Mutating a nanobody against a Bacillota helix-turn-helix protein

The starting design was a nanobody of 126 residues, set against a helix-turn-helix protein from Bacillota with all three CDR loops and some framework making contact.

The target sequence, possibly one domain of the full protein: MYTKRELTPFGVAVKKALIDRRMTQQELARRIGTSRQYLDLILFGQRAGTQYVTRIIKALDLRIEDNEKTA

The starting nanobody: DVQLVESGGGLVQAGGSLRLSCAASGFTFRRNSMYWGRQAPGKGREWVSGIIYPANHIAYASSVKGRFTISRDNAKNTLYLQMNNLKPEDTALYYCVKLKSPDVDVEEALETDGYWGQGTQVTVSS

The predicted pose of the binder on its target:
Amino acid sequence: MYTKRELTPFGVAVKKALIDRRMTQQELARRIGTSRQYLDLILFGQRAGTQYVTRIIKALDLRIEDNEKTA
Amino acid sequence: DVQLVESGGGLVQAGGSLRLSCAASGFTFRRNSMYWGRQAPGKGREWVSGIIYPANHIAYASSVKGRFTISRDNAKNTLYLQMNNLKPEDTALYYCVKLKSPDVDVEEALETDGYWGQGTQVTVSS
């Protein structure tokens, strides 16, 4: 069975932010210190990207809700 | 002290399902990325899946994507792995993992920078 990759919810948010800022994925990768290919793996959920998730949030000024603050 | 206690493993036929649990204590669970890793007999440990704080980004190893689902319940300090359509190659000791540092990638640091429990055995027969 042949199955296409899908962006994670985080990946969707990143792609939208790149469009809004007119920034390429390659430029984002450069800013956070990785390759465009590795960043692609993160956005499609094929790699955890543990050290890069926070860097991506900062580089794009993403608004992330801590869901446990309301508990 | 960080403690991770895995449960829910067992013997299952190929195509079957299991749900693993990991009870966590000794740290602020909801503010930490959490991972599952596994080690098959005679092989090194490999990462399986993770939920990455703060974005709650979820990722899977390609060998399990579409069959396994990671989740967490922050009120219960518990991490889960729902495993469906199990295959004999999924046979392994499964570990819940917390990394010591946010500045490493789990794929490279699983053995050296992790807290992990004793694991729970999953055996898939054909």
């Amino acid at each position: 069975m042949y199955t296409k990759r899908e962006l994670t919810p985080f990946g969707v948010a990143v792609k939208k932010a790149l469009i809004d800022r007119r920034m390429t994925q390659q430029e984002l990768a450069r800013r956070i210190g990785t390759s465009r290919q590795y960043l692609d793996l993160i956005l499609f959920g094929q790699r955890a990207g543990t050290q890069y998730v926070t860097r991506i949030i900062k580089a794009l000024d993403l608004r992330i809700e801590d869901n446990e603050k309301t508990a | 002290d960080v403690q991770l206690v895995e449960s829910g493993g067992g013997l299952v036929q190929a195509g079957g399902s299991l749900r693993l649990s990991c009870a966590a204590s000794g740290f602020t669970f909801r503010r930490n990325s959490m991972y599952w890793g596994r080690q098959a007999p005679g092989k090194g440990r490999e990462w399986v899946s993770g939920i990455i704080y703060p974005a709650n980004h979820i990722a899977y190893a390609s060998s399990v994507k579409g069959r396994f689902t990671i989740s967490r319940d922050n009120a219960k300090n518990t991490l889960y792995l729902q495993m469906n359509n199990l295959k004999p190659e999924d046979t392994a000791l499964y570990y819940c993992v917390k990394l010591k540092s946010p500045d490493v990638d789990v794929e490279e640091a699983l053995e050296t920078d992790g807290y992990w429990g004793q694991g729970t055995q999953v055996t898939v027969s054909s």

Every structure here was computed, and every effect on binding came from a model's judgment of the predicted interface, with nothing measured. Residues are numbered sequentially along each chain, not by an antibody scheme.

The binder's CDR2 lay against a largely hydrophobic patch formed by target F10, I42, V53 and I57. Framework residues followed the target from F44 to R47, while CDR3 reached target Y38 and the loop running from R47 to Q51. CDR1 touched target T50 and E68. Each new design was made from the best one so far, the working design, and compared with it.

We begin in CDR3, with E107W. The binder's glutamate lay against target R47 and hydrogen-bonded to the backbone of target A48. Predicted affinity fell sharply, and the mutation was dropped. The nanobody could no longer be placed with confidence, perhaps because a bulky, neutral ring was a poor substitute for a carboxylate beside an arginine.

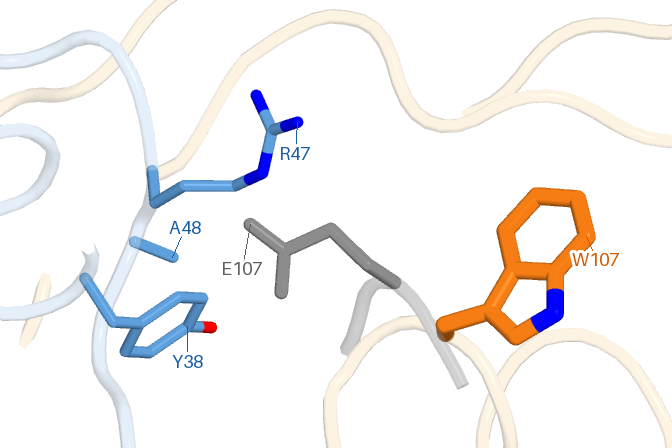
E107W laid onto the earlier pose, with the old side chain in gray, the new one in orange, and target Y38, R47 and A48 in blue. Each close-up shows one of several predicted models, with close polar atoms joined by dashes; the text goes by what most predictions agree on, which may be fewer bonds.

In CDR1, Y35R replaced a tyrosine that hydrogen-bonded to target T50. This design was predicted to bind far worse and was set aside. It gave no reliable complex to inspect, but a long, positively charged side chain may have been hard to accommodate against the target's loop.

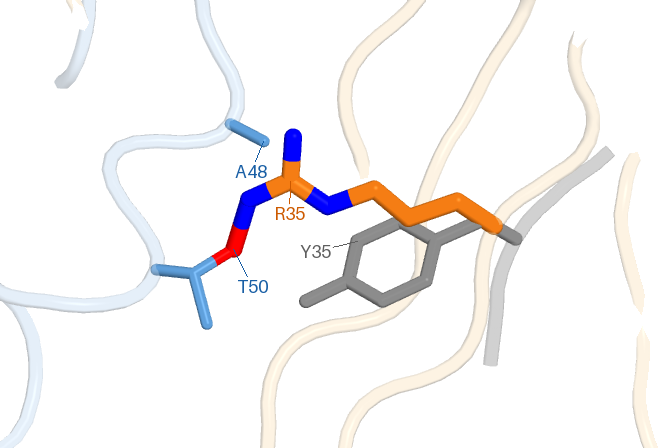
The binder's Y35R mutation beside target A48 and T50.

E111S changed a CDR3 glutamate that had no consistent contact with the target. Predicted binding was essentially unchanged, so E111 stayed. The serine made no lasting contact either, which suggests that this charge lay outside the interface.

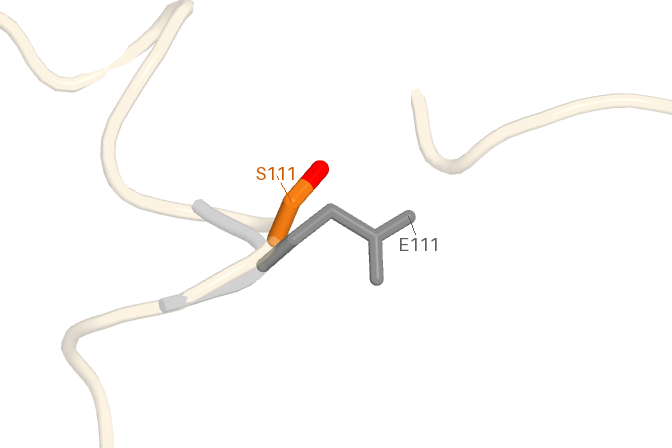
The binder's E111S mutation, with no target residue near enough to draw.

A55E altered the CDR2 alanine that rested against target F10. The mutation was expected to hurt badly and was not kept. No dependable binding arrangement emerged. A likely reason is that a carboxylate pays heavily for giving up water, and a hydrophobic patch offers little in return.

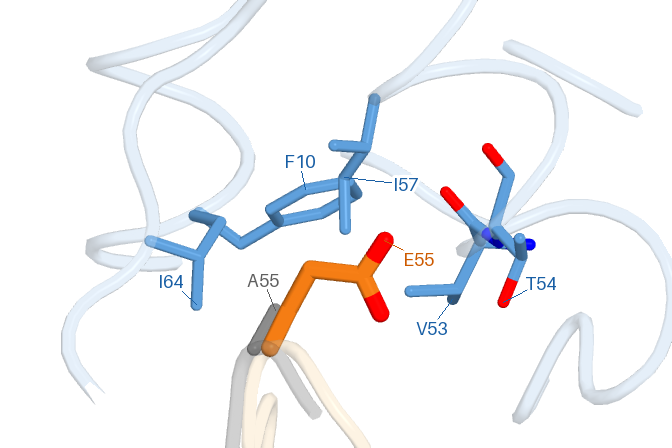
A55E laid onto the earlier pose, among target F10, V53, T54, I57 and I64.

Farther along CDR2, A59N replaced an alanine that sat against target G45. Predicted binding was weaker, and the alanine remained. The asparagine touched target R47 and A48 as well as G45, but gained no hydrogen bond to them. It may have partly buried a polar amide without satisfying it, so wider contact was no benefit.

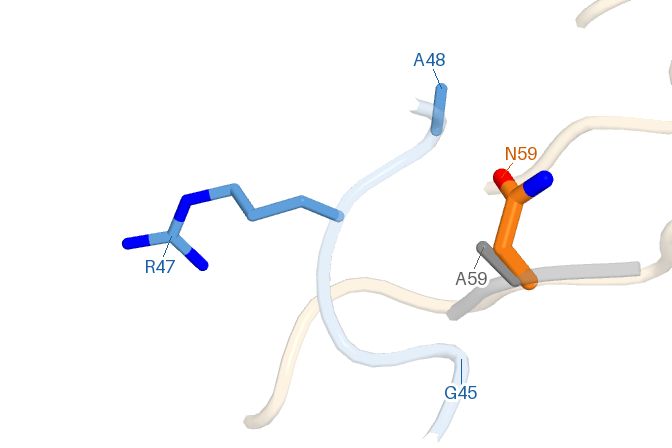
The binder's A59N mutation with target G45, R47 and A48.

D105E lengthened a CDR3 side chain by one methylene. The aspartate had hydrogen-bonded to target Y38 and Q51 and leaned on the latter. Predicted affinity rose, and this became the working design. The glutamate kept those hydrogen bonds, added others to the backbone of target G49, T50 and Q51, and nestled along that stretch as far as Y52. The extra reach probably brought the same charge up to backbone NH groups, which are good partners for a carboxylate.

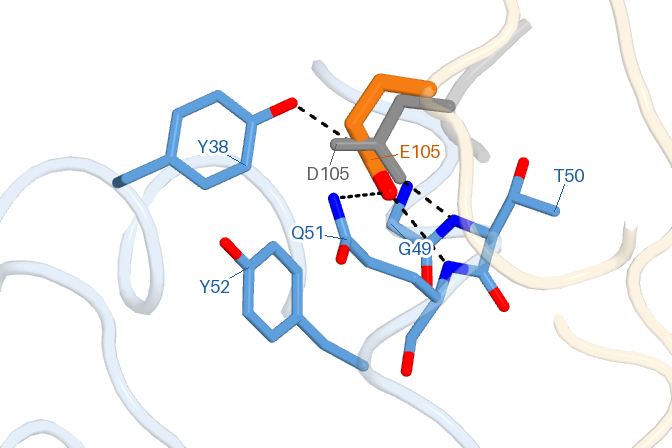
The binder's D105E mutation with target Y38 and G49 through Y52.

Next came I52L, at a CDR2 isoleucine that contacted target A48 and V53. The design was predicted to bind much worse, so I52 was retained. Leucine still touched target V53 but traded A48 for T50. Elsewhere, binder H57 lost its hydrogen bonds to target T8 and the I42 backbone, and binder E105 lost its bond to the target Q51 backbone. The two side chains are the same size, so moving the branch point was apparently enough to disturb how the surfaces met.

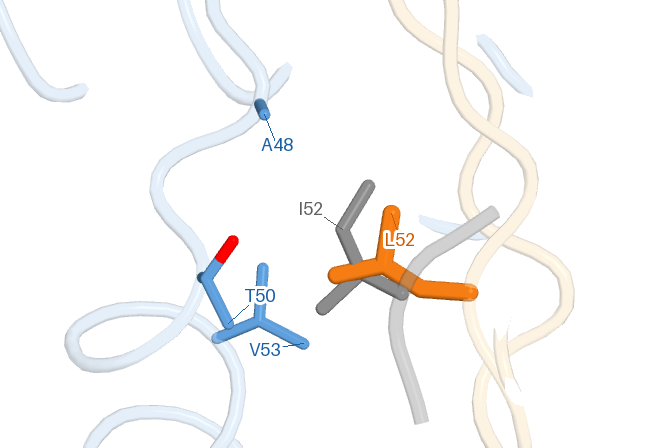
The binder's I52L mutation near target A48, T50 and V53.

Y35W returned to the CDR1 tyrosine, which in the working design both touched and hydrogen-bonded to target T50. Predicted affinity dropped steeply, and the mutation was discarded. As with arginine, the complex could not be modelled confidently. The broader indole may simply have needed more room than the site offered.

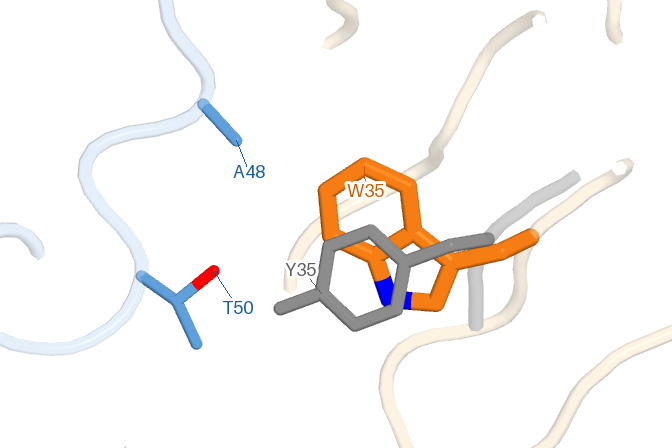
The binder's Y35W mutation beside target A48 and T50.

E105R reversed the charge of the glutamate that engaged target Y38 and the stretch from G49 to Y52. Predicted binding was far weaker, and E105 stayed. There was no trustworthy placement of the binder. Arginine donates hydrogen bonds where glutamate accepts them, so it was presumably mismatched with the target's backbone NH groups.

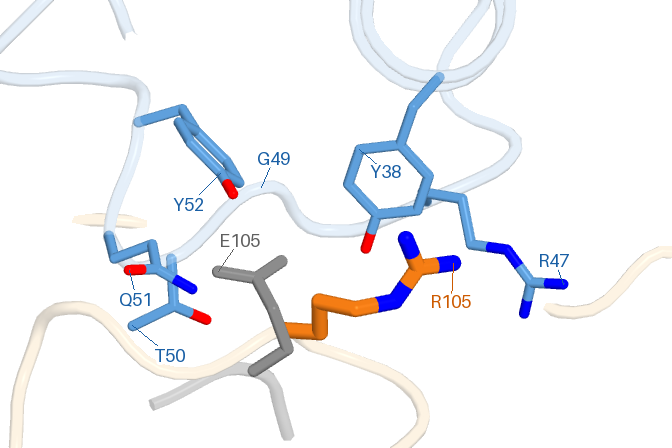
E105R laid onto the earlier pose, with target Y38, R47 and G49 through Y52.

The following design combined Y53G and P54L in CDR2. The tyrosine only grazed target V53 and T54, while the proline rested on target I57. Together the mutations were expected to hurt greatly, and neither was kept. The glycine had no stable contact, the leucine merely brushed target I64 and E65, and binder E105 lost its close fit against target Q51 and Y52. Adding a glycine while removing a proline may have loosened the loop, though the blame cannot be divided between them.

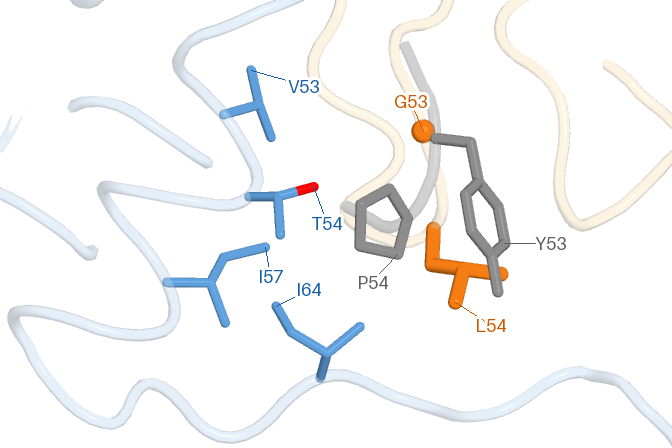
The binder's Y53G and P54L mutations with target V53, T54, I57 and I64.

Another pair was Y35T in CDR1 with P102Q in CDR3. The tyrosine lay against target T50 and hydrogen-bonded to it, and the proline lightly touched target T50 and Q51. This design was predicted to bind better, and both mutations were carried forward. The threonine made no regular contact and the glutamine only skimmed the same residues as the proline, but the backbone of binder V106 gained a hydrogen bond to target T50. A smaller residue at 35, a freer backbone at 102, or both may have let CDR3 settle. Neither was tried alone, although the tyrosine's hydrogen bond was evidently dispensable in this combination.

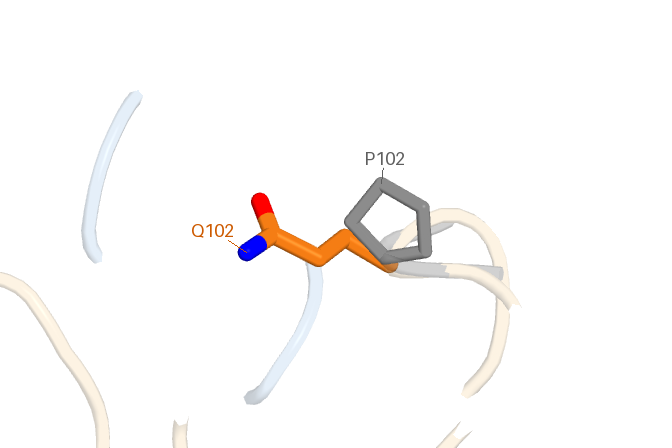
The binder's P102Q mutation, with no target residue close enough to be shown.

E107L put leucine in place of the glutamate that met target R47 and bonded to the A48 backbone. Predicted affinity fell a long way, leaving the working design as it was. The leucine contacted target Q46, R47 and A48, but the nanobody moved. Binder P54 and A55 came onto target V53, binder I52 and H57 left it, and H57 lost its hydrogen bond to target T8. Taken with the tryptophan result, this suggests that the site called for glutamate's charge or hydrogen bonding, which hydrophobic contact could not replace.

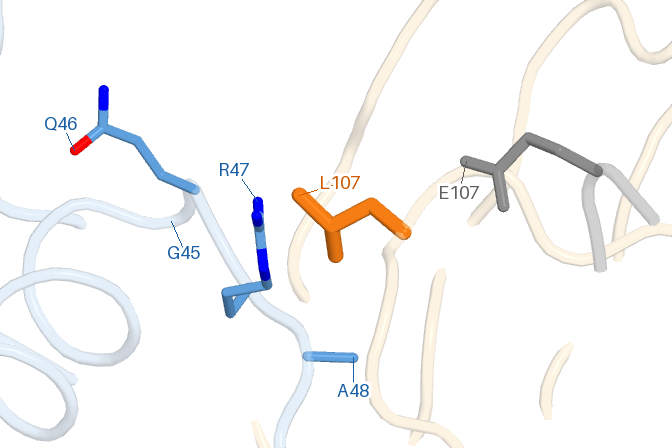
E107L with the old binder laid onto the new pose, beside target G45, Q46, R47 and A48.

A55G removed the methyl group that touched target F10. Predicted binding weakened, and the glycine was not adopted. It had only a glancing contact with target I64. Losing a small hydrophobic contact, perhaps along with some loop rigidity, would account for that.

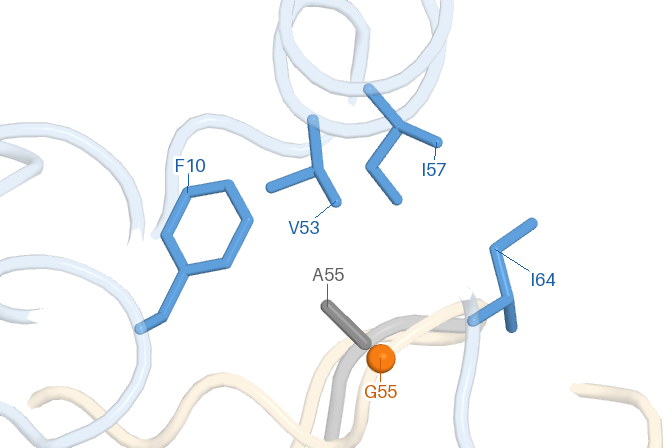
The binder's A55G mutation with target F10, V53, I57 and I64.

A55F gave the same alanine, next to target F10, a phenyl ring. Predicted affinity stayed about level, so the working design did not change. The ring reached target F10 and A13. Binder P54 gained contact with target I64, binder H57 met target A48, and binder Q102 hydrogen-bonded to the target T50 backbone. The contacts do not explain why these additions brought no gain.

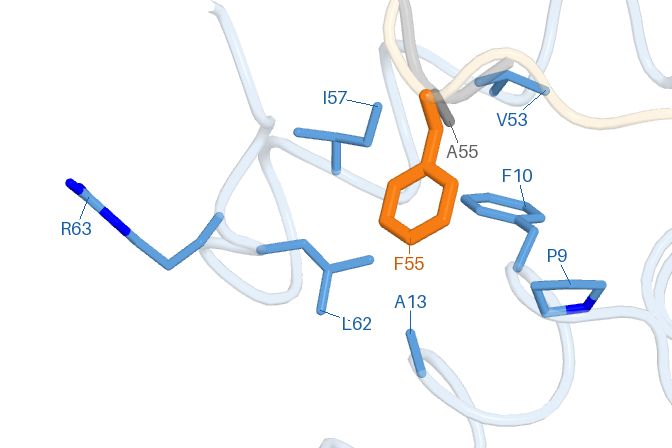
The binder's A55F mutation among target P9, F10, A13, V53 and I57.

A55W then exchanged that alanine against target F10 for tryptophan. Predicted binding was stronger, and this became the working design. The indole spread across target P9, F10, A13 and I57. Binder P54 and Q102 made the same gains as with phenylalanine, while binder H57 lost its hydrogen bond to target T8. Since those gains were shared, the advantage probably came from the larger ring covering more of the hydrophobic patch.

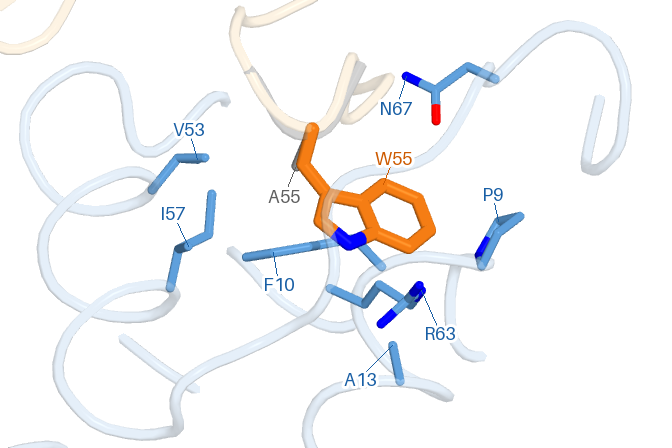
The binder's A55W mutation among target P9, F10, A13, V53 and I57.

I52N placed an amide where isoleucine met target A48 and V53. The design was predicted to bind far worse and was rejected. No convincing complex was found. A polar group probably suited those nonpolar neighbours poorly, and the earlier leucine suggests that shape mattered here too.

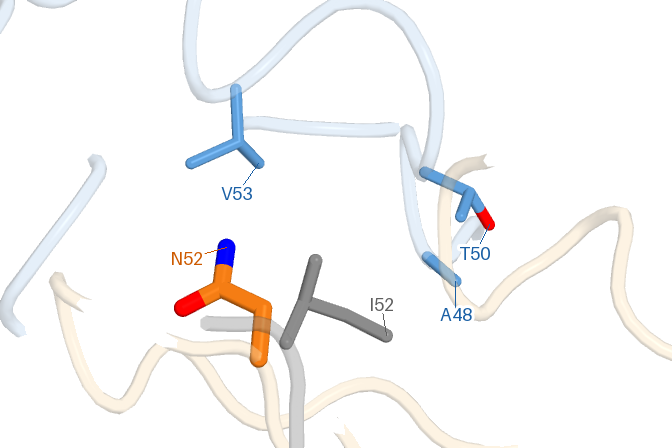
I52N laid onto the earlier pose, near target A48, T50 and V53.

E105Y substituted tyrosine for the glutamate that hydrogen-bonded to target Y38, Q51 and the backbone from G49 to Q51. Predicted affinity plunged, and the glutamate was kept. The binder's position became uncertain. A bulky, neutral phenol presumably could not reproduce the network that the carboxylate had made.

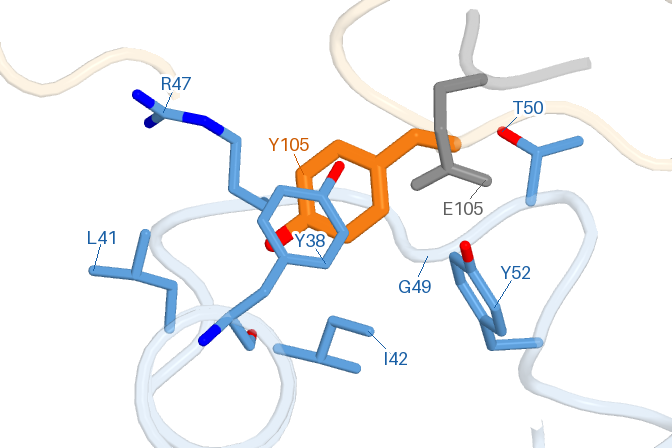
E105Y laid onto the earlier pose, with target Y38, L41, I42, R47, G49, T50 and Y52.

H57V in CDR2 was paired with V106H in CDR3. Binder H57 sat among target T8, F10, I42 and V53 and hydrogen-bonded to the I42 backbone, while binder V106 bonded through its own backbone to target T50. The pair was expected to hurt severely and was left out. It yielded no reliable structure of the complex. Valine's side chain could not have supplied the histidine's hydrogen bond, but the change at 106 might also have disturbed CDR3, and the effects cannot be separated.

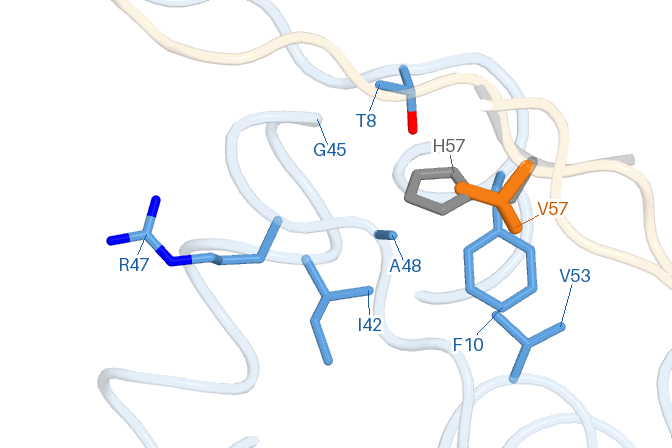
H57V laid onto the earlier pose, with target T8, F10, I42, G45, R47, A48 and V53.

The best design overall therefore carried Y35T, A55W, P102Q and D105E. It was predicted to bind far better than the starting nanobody, and its interface was modelled with confidence.

Its sequence: DVQLVESGGGLVQAGGSLRLSCAASGFTFRRNSMTWGRQAPGKGREWVSGIIYPWNHIAYASSVKGRFTISRDNAKNTLYLQMNNLKPEDTALYYCVKLKSQDVEVEEALETDGYWGQGTQVTVSS

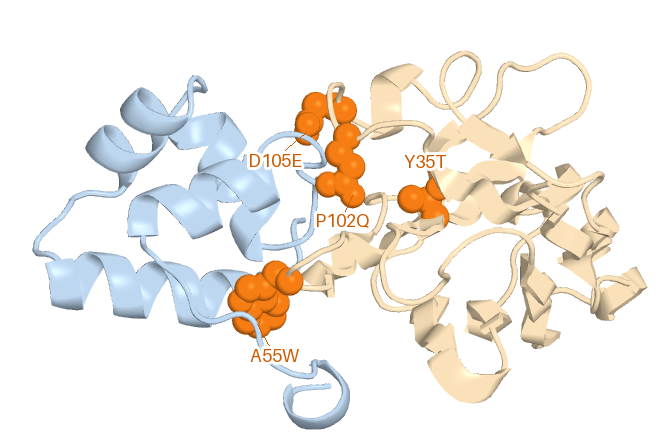
The whole final complex, with the target in pale blue, the binder in pale orange, and side chains that differ from the start as orange spheres.

So what did this target want from a binder? At the hydrophobic patch around target F10, the predictions favored a broad aromatic side chain at binder position 55, where tryptophan helped, phenylalanine was neutral, and glycine and especially glutamate hurt. Nearby they favored isoleucine at 52 over both leucine and asparagine. Binder P54 and H57 also carried this part of the interface, though each was changed only as part of a pair.

Along the target's loop, the predictions favored glutamate at binder positions 105 and 107, the first long enough to reach the backbone of target G49 to Q51, and the second beside target R47 and bonded to the A48 backbone. Binder W47, Y60 and K65 supplied framework contacts that were never varied, and binder Q102 and V106 hydrogen-bonded to target T50. Alanine was preferred to asparagine at binder position 59, and threonine at 35 was favored in combination with glutamine at 102. The changes to avoid, by these predictions, were arginine or tryptophan at 35, polar or charged replacements at 52 and 55, and trading either interface glutamate for a hydrophobic, aromatic or positively charged side chain.